The binder covers a largely nonpolar surface on its target, a DUF2173 family protein: an exposed β-strand, the loops at either end of it, and parts of the helices on both sides. The binder is a 64-residue miniprotein that lays one of its own strands along the target's and rests a helix beside it. All structures and effects described here come from a predictive model, not from measurement, and real binding may differ.

Target sequence: MSISEKLDRLMRLKGAIAAGHFTADGKLVEYKGPLTKELAEMVAKMCAANSLMGTIEAESFTKISGMKWTPFLGWAVAAGEYAVCVMGNYGVFVKLSEADFNEIFKVLGEVSK

Starting binder sequence: MEIDIVLDDDDLDDGEAAAKAFSKAAEKVKEASGGKPYIVQVFIMDNGEPFISAPGIKIRVRRR

Backbone model:
Amino acid sequence: MSISEKLDRLMRLKGAIAAGHFTADGKLVEYKGPLTKELAEMVAKMCAANSLMGTIEAESFTKISGMKWTPFLGWAVAAGEYAVCVMGNYGVFVKLSEADFNEIFKVLGEVSK
Amino acid sequence: MEIDIVLDDDDLDDGEAAAKAFSKAAEKVKEASGGKPYIVQVFIMDNGEPFISAPGIKIRVRRR
């Protein structure tokens, strides 16, 4: 499945308004939705940085606690009327009132393979 | 402020539990914010324990 096809699948989720693919170091690869390229690039940096933070926290807590917190799978943030959900290097922006987060994480898990 | 999230459903896998807890937490925090800025985040780990946070709010998640 191409990146474009994966993003199309994310865009079909209930409440989806934008979807993106980015590198682990925060470079935007491709996106869909009514965002300027500049905004999409800023969001890609934020998503990659937050994913790195989650990965480091999982690794650090595993070493400190002796309990298994790894691997880090992904994250979501809700703010205002929206949420952003990320797994792997794929993200989707959704309207909070319309979102089915179980479905969102299932599809993210599938496309991020 | 404290928010308790209870997951009543049987047989939730870890991904379903994280999604449901996040959805409930986001709804409760948004409602409590009264239109002011808010943020709720979940980190999803393979150990089945979603980590949910919101500034200034203690969030507890438990399964029945």
């Amino acid at each position: 499945m191409s990146i474009s096809e994966k993003l199309d699948r994310l865009m079909r989720l209930k409440g989806a308004i934008a979807a993106g693919h980015f590198t682990a170091d925060g470079k935007l690869v491709e996106y869909k939705g009514p965002l300027t390229k500049e905004l999409a690039e800023m969001v890609a940096k934020m998503c990659a940085a937050n994913s790195l933070m989650g990965t480091i926290e999982a690794e650090s807590f595993t070493k400190i606690s002796g309990m298994k917190w790894t691997p880090f799978l992904g994250w979501a943030v809700a703010a205002g009327e929206y949420a952003v959900c990320v797994m792997g290097n794929y993200g989707v922006f959704v309207k909070l009132s319309e979102a089915d987060f179980n479905e969102i994480f299932k599809v993210l898990g599938e496309v991020s393979k | 402020m404290e928010i308790d999230i209870v997951l009543d459903d049987d047989d939730l896998d870890d991904g379903e539990a994280a999604a449901k807890a996040f959805s409930k937490a986001a709804e409760k925090v948004k409602e409590a914010s009264g239109g002011k800025p808010y943020i709720v985040q979940v980190f999803i780990m393979d150990n089945g324990e979603p980590f949910i946070s919101a500034p200034g709010i203690k969030i507890r998640v438990r399964r029945r």

Each variant is made from, and compared with, the best design so far, called the reference. Changes are always in the binder, and every residue mentioned with a number of 50 or above belongs to the target.

What happens when V42F and I44E are made in the binder's strand? Val42 lies against target Ala76 and pairs with its backbone, while Ile44 does the same with Leu73 and Gly74 and also touches Phe105. Predicted affinity decreases sharply. The model cannot place this variant reliably. A charge in a nonpolar site and a bulky ring in place of valine could each disturb the strand pairing.

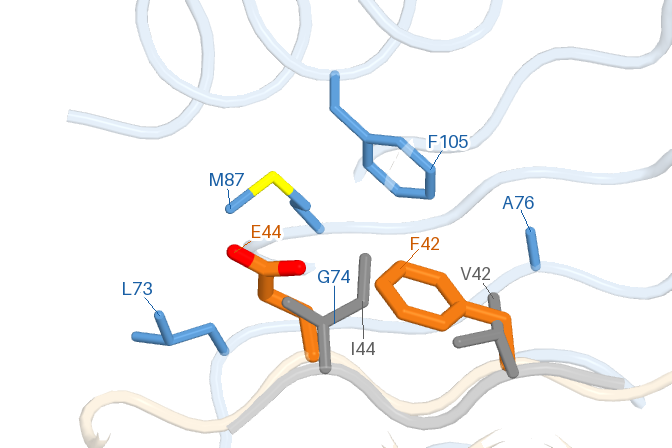
I44E and V42F near target Leu73, Gly74, Ala76 and Phe105, with old side chains gray, new ones orange and target residues blue. Here and below, any dashes link polar atoms that lie close in one sampled model; the text goes by what most predictions agree on, which may be fewer bonds.

How does the binder respond to Y38R, V40L and D46N? Tyr38 contacts target Ala79 and hydrogen-bonds to the Gly80 backbone. Val40 pairs with the backbone of Ala78, and Asp46 with that of Pro71. The combination is expected to reduce affinity. No dependable binding geometry emerges, so the contacts cannot tell us which change is responsible.

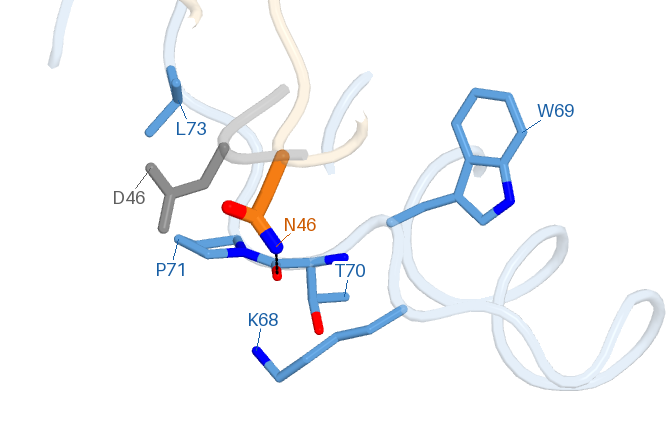
D46N beside target Lys68, Trp69, Thr70, Pro71 and Leu73.

What do V42T and I44M do? The original side chains are both branched and nonpolar, with Val42 on target Ala76 and Ile44 among Leu73, Gly74 and Phe105. This variant is inferior by the score, and its position on the target is uncertain. Threonine keeps valine's shape but adds a hydroxyl, and methionine is longer and more flexible than isoleucine, so polarity or fit may be at issue.

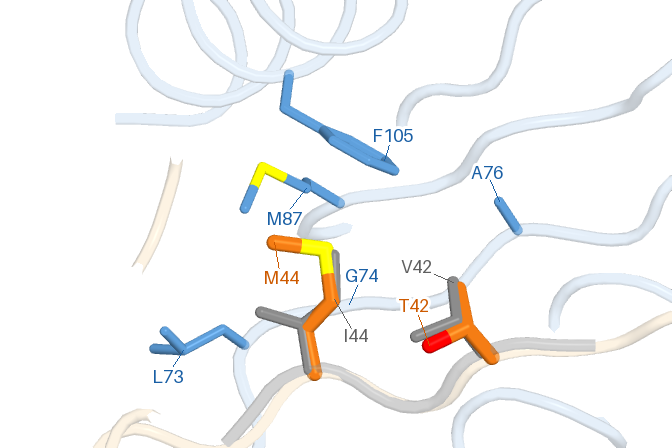
I44M and V42T with target Leu73, Gly74, Ala76, Met87 and Phe105.

What follows from A19F, F22E and D46Q? On the binder's helix, Ala19 meets target Phe101, Asn102 and Phe105, and Phe22 covers Ala76, Val77, Ala78 and Phe101. Asp46 rests against Pro71 and Leu73. A large decrease in affinity is predicted, with no well-defined complex. Burying glutamate at position 22 is probably costly, and a ring at position 19 may crowd the target's helix.

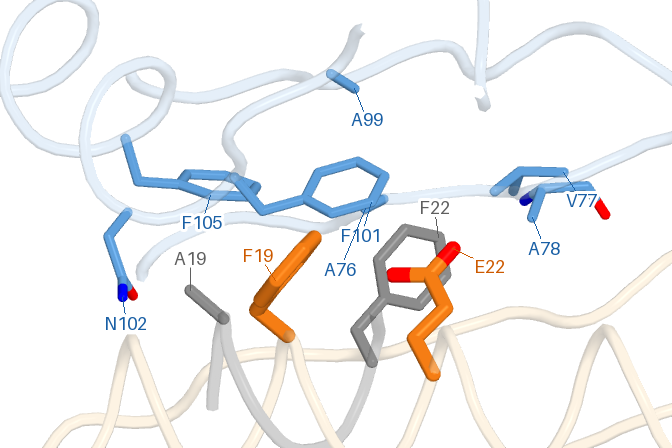
F22E and A19F facing target Ala76, Val77, Ala78, Phe101 and Phe105.

How do A26R, I44V and D46A fare together? Ala26 only grazes target Ala78 and Leu96, Ile44 reaches Phe105 from the paired strand, and Asp46 adjoins Pro71 and Leu73. Predicted affinity decreases, and the model settles on no clear arrangement. Arginine may be too long and polar for its surroundings, while the other two changes remove atoms from the interface.

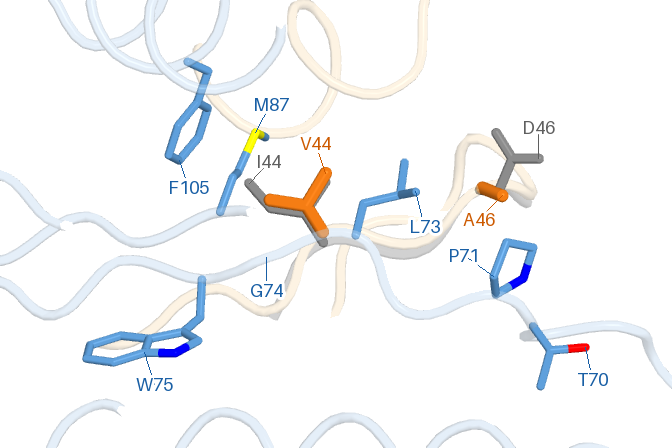
I44V and D46A near target Pro71, Leu73, Gly74 and Phe105.

What if two aromatic residues are exchanged for others, through F22W and F43Y? Phe22 sits between the target's strand and Phe101. Phe43 contacts target Asn50, Met53, Gly54, Glu57, Phe72 and Trp75. By the score, the variant is inferior to the reference. Its placement is unreliable, but both replacements are larger, and either may exceed the room available.

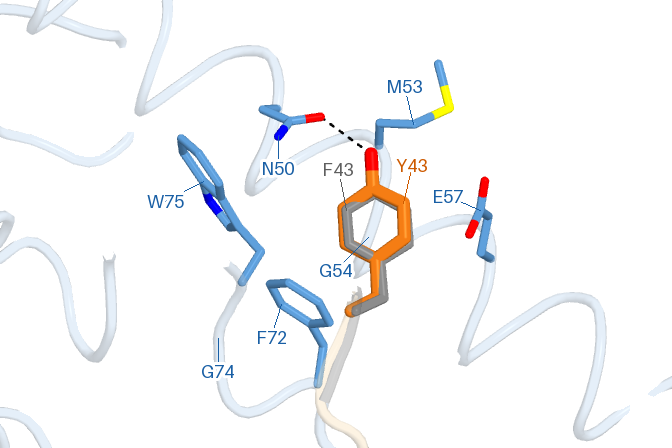
F43Y among target Asn50, Met53, Gly54, Glu57, Phe72 and Trp75.

What is the effect of G15L with I39L? Gly15, in the binder's helix, has only marginal contact with target Asn102, and Ile39 leans on Val77. These changes are expected to enhance affinity, and the variant becomes the reference. Leu15 now reaches target Met87 and Phe105, while Leu39 keeps the Val77 contact. The added nonpolar packing and leucine's greater preference for helices are plausible reasons, although neither change is tested alone.

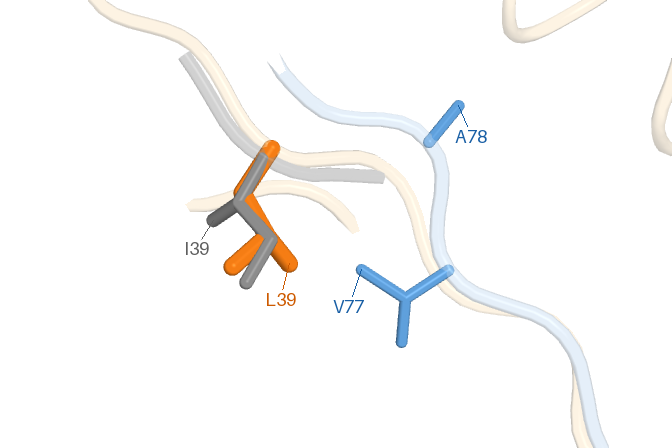
I39L next to target Val77 and Ala78.

How does this reference respond to F22D and D46E? Phe22 spans target Ala76 to Ala78 and touches Phe101, and Asp46 makes a backbone hydrogen bond with Pro71. Predicted affinity falls steeply, and the complex is no longer modelled with confidence. The likelier cause is F22D, which puts a short, charged group on a nonpolar patch, whereas D46E merely lengthens an acid.

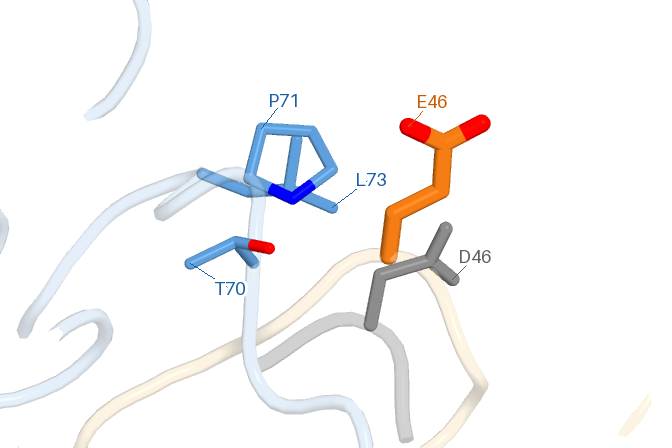
D46E alongside target Thr70, Pro71 and Leu73.

What comes of pairing E16R with I44N? In the reference, Glu16 forms a salt bridge with target Lys106, and Ile44 nestles against Leu73, Gly74 and Phe105. The pair is expected to reduce affinity greatly. The new contacts are uncertain, but arginine could repel Lys106, and asparagine would bring an amide into a site with few polar partners.

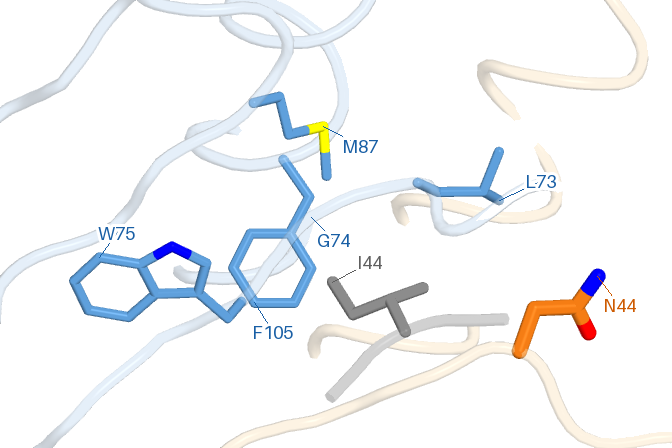
I44N near target Leu73, Gly74, Met87 and Phe105, with the variant overlaid on the earlier design's pose.

And what of I44K with D46E? Ile44 and Asp46 both touch target Leu73, and their backbones bond to the stretch from Pro71 to Gly74. The variant is far inferior by the score and has no trustworthy docked position. Lysine at position 44 is the main suspect, since the earlier variants with glutamate or asparagine there also suggest that this site disfavors polar groups.

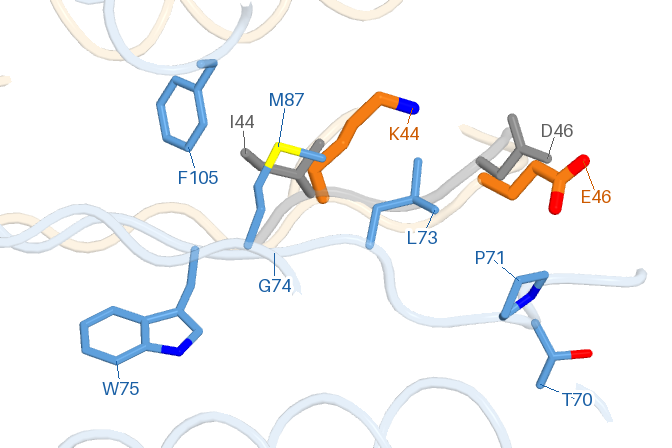
I44K and D46E with target Pro71, Leu73, Gly74, Trp75 and Phe105.

Where do E16N, V40L and F43M lead? Glu16 pairs its charge with target Lys106, Val40 bonds to the Ala78 backbone, and Phe43 meets Asn50, Met53, Gly54, Phe72 and Trp75. Predicted affinity decreases substantially, leaving the binding mode unresolved. Losing the salt bridge, replacing a strand-favoring valine and altering the packing at position 43 may all contribute.

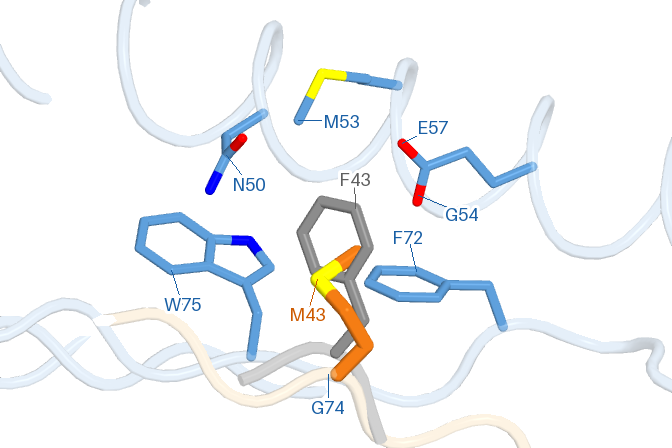
F43M surrounded by target Asn50, Met53, Gly54, Phe72 and Trp75.

What happens with L15K and F22M in the binder's helix? Leu15 contacts target Met87 and Phe105, and Phe22 lies over Ala76, Val77, Ala78 and Phe101. The changes are expected to reduce affinity. Both new side chains keep the same partners, and elsewhere binder Asp14 gains contact with Leu73 and Asp46 forms a salt bridge with Lys68. The contacts alone do not explain the decline; perhaps lysine and methionine cover these nonpolar patches less well.

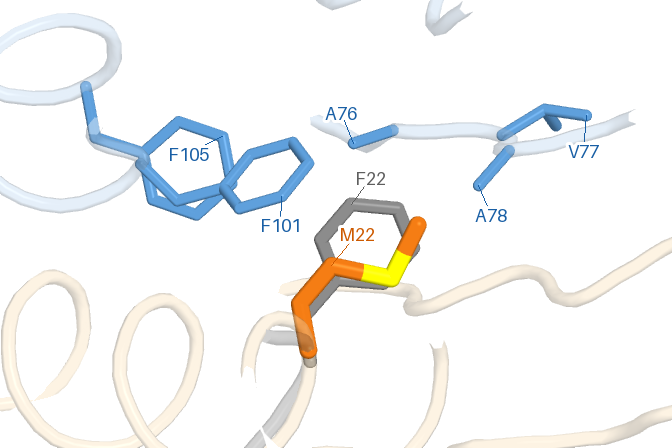
F22M over target Ala76, Val77, Ala78, Phe101 and Phe105.

How does a variant with L15F and V40T compare? Leu15 rests on target Met87 and Phe105, while Val40 is paired with Ala78 through the backbone. By the score it is much inferior, and the model finds no convincing fit. A rigid ring may not fit where leucine does, or threonine's hydroxyl may be poorly accommodated in the strand.

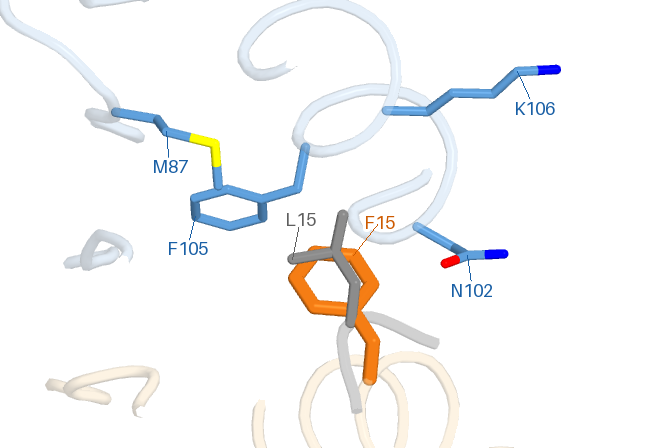
L15F near target Met87, Asn102, Phe105 and Lys106.

What do two valines, A26V and L39V, bring? Ala26 scarcely reaches target Ala78 and Leu96, and Leu39 lies against Val77. Predicted affinity increases, and both changes pass into the reference. Val26 now sits firmly against Ala78 and Leu96, whereas Val39 only brushes Val77, Ala78 and Ala79. Filling a small nonpolar gap at position 26 is the likelier source of the gain, though the pair does not isolate it.

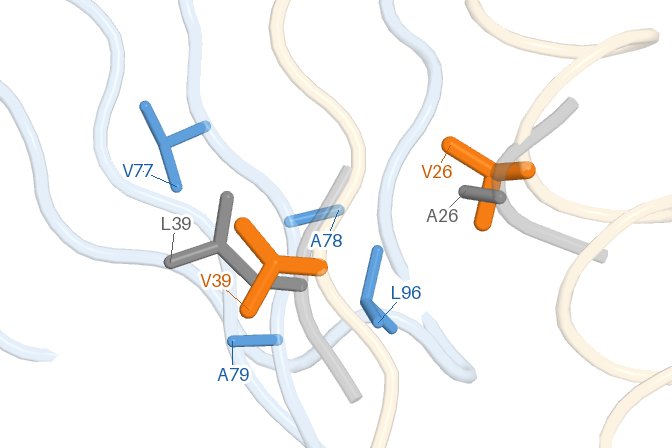
A26V and L39V with target Val77, Ala78, Ala79 and Leu96.

What results from D14S, F43L and D46E? Asp14 is at the edge of contact with target Leu73. Phe43 now touches Gly54, Phe72 and Trp75, and Asp46 meets Pro71 and Leu73. The variant is superior by the score and takes over as the reference. Ser14 and Glu46 keep their predecessors' contacts, while Leu43 retains only Phe72. Binder Asn47 gains a hydrogen bond to the target's Thr70 backbone, and Met45 loses contact with Ala58. The binder's loop may sit more comfortably, but the contacts give no clear explanation.

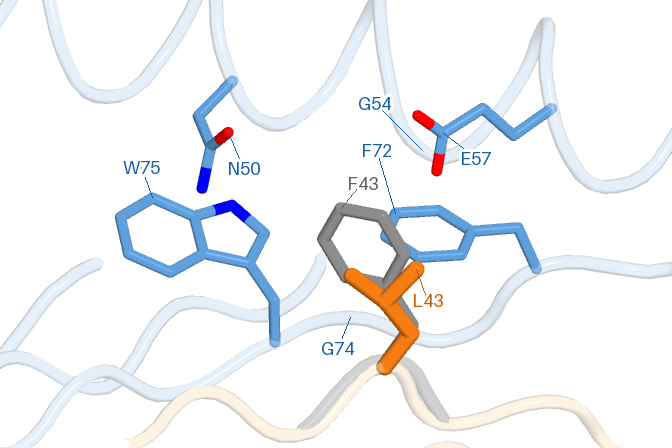
F43L amid target Asn50, Gly54, Glu57, Phe72 and Trp75.

How do K30D and I44Y affect the interface? Lys30 forms a salt bridge with target Glu81, and Ile44 contacts Leu73, Gly74, Trp75 and Phe105. Together the changes are expected to reduce affinity markedly. Asp30 has no stable partner, and binder Tyr38 loses its hold on Gly80. Tyr44 keeps the old contacts, adds Met87 and hydrogen-bonds to the Val86 backbone, while Met45 gains Ala58 and Pro71. Repulsion from Glu81, or strain from accommodating tyrosine, may outweigh these additions.

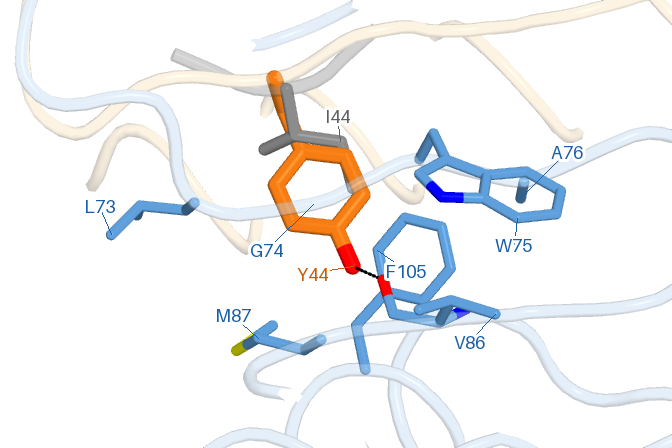
I44Y with target Leu73, Gly74, Trp75, Val86, Met87 and Phe105.

What about Y38F and I44L? Tyr38 touches target Ala79 and Gly80 and hydrogen-bonds to the latter's backbone, while Ile44 lies among Leu73, Gly74, Trp75 and Phe105. Predicted affinity decreases. Phe38 bonds to Gly80 through its own backbone and trades Ala79 for Leu96. Leu44 preserves the strand pairing but shifts its packing from Leu73 to Met87, and binder Ala18 loses contact with Phe105. The tyrosine hydroxyl, isoleucine's particular branching, or both may matter.

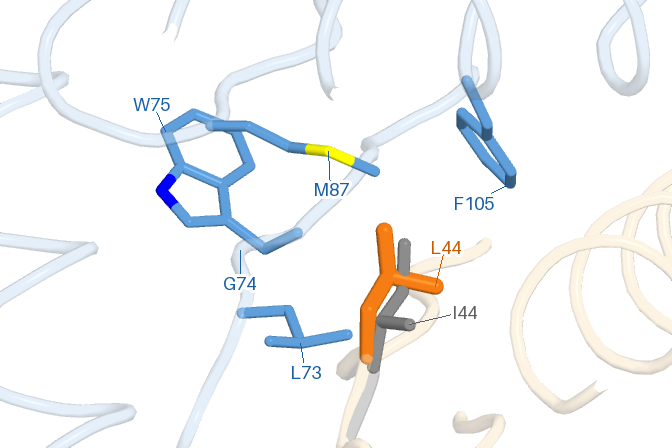
I44L beside target Leu73, Gly74, Trp75, Met87 and Phe105.

How does the binder fare with K30F and M45E? Lys30, in the binder's helix, pairs its charge with target Glu81, and Met45, in the strand, rests against Trp69 and Phe72. This variant is far inferior by the score, so the reference stands. The model gives it no reliable position on the target. Phenylalanine cannot form the salt bridge, and glutamate would set a charge against two aromatic rings, so either change or both could account for the drop.

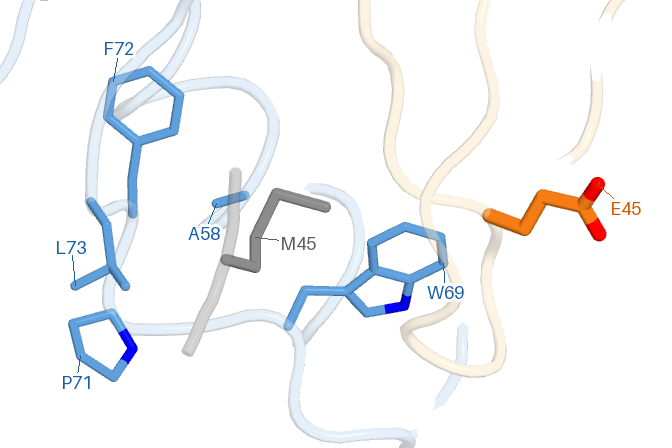
M45E near target Ala58, Trp69, Pro71, Phe72 and Leu73, with the variant overlaid on the earlier design's pose.

The best design of the series carries D14S, G15L, A26V, I39V, F43L and D46E relative to the start. It is far superior to the start by the score, and its interface is modelled with confidence.

Its sequence: MEIDIVLDDDDLDSLEAAAKAFSKAVEKVKEASGGKPYVVQVLIMENGEPFISAPGIKIRVRRR

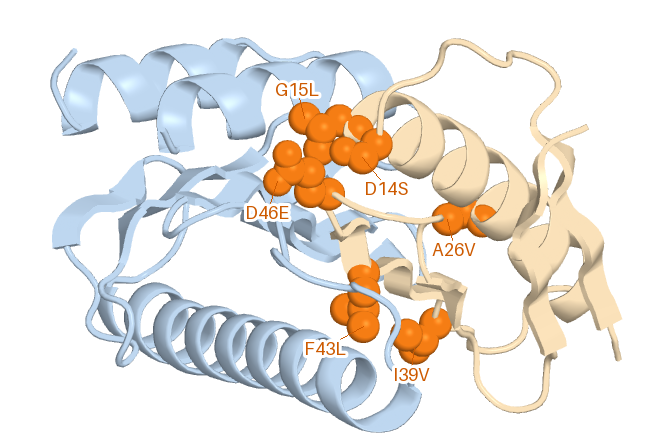
The whole final complex, with the target pale blue, the binder pale orange and side chains that differ from the start as orange spheres.

For this target, the predictions favor a binder whose backbone pairs, at positions 40, 42, 44 and 46, with the target stretch from Pro71 to Ala78. The preferred strand has β-branched, nonpolar residues: Val40, Val42 and Ile44. Every variant that replaces one of them is inferior by the score, although each also carries other changes. Binder Leu43 and Met45 cover target Phe72, with Met45 also reaching Trp69, so position 43 need not be aromatic. Position 39 accepts several aliphatic residues, and position 46 accepts either acid.

On the binder's helix, the predictions favor nonpolar side chains matched to the space: leucine at 15 against target Met87 and Phe105, alanine at 19 against the target's helix, phenylalanine at 22 over the strand and Phe101, and valine at 26 against Ala78 and Leu96. Polar links complete the interface, from binder Lys30 to target Glu81, Tyr38 to Gly80, Gln41 to Asn50 and Asn47 to Thr70. The modelled results argue against charged or polar groups at positions 15, 22, 44 and 45, against giving up the positive charge at 30, and against larger rings where a smaller side chain already fits.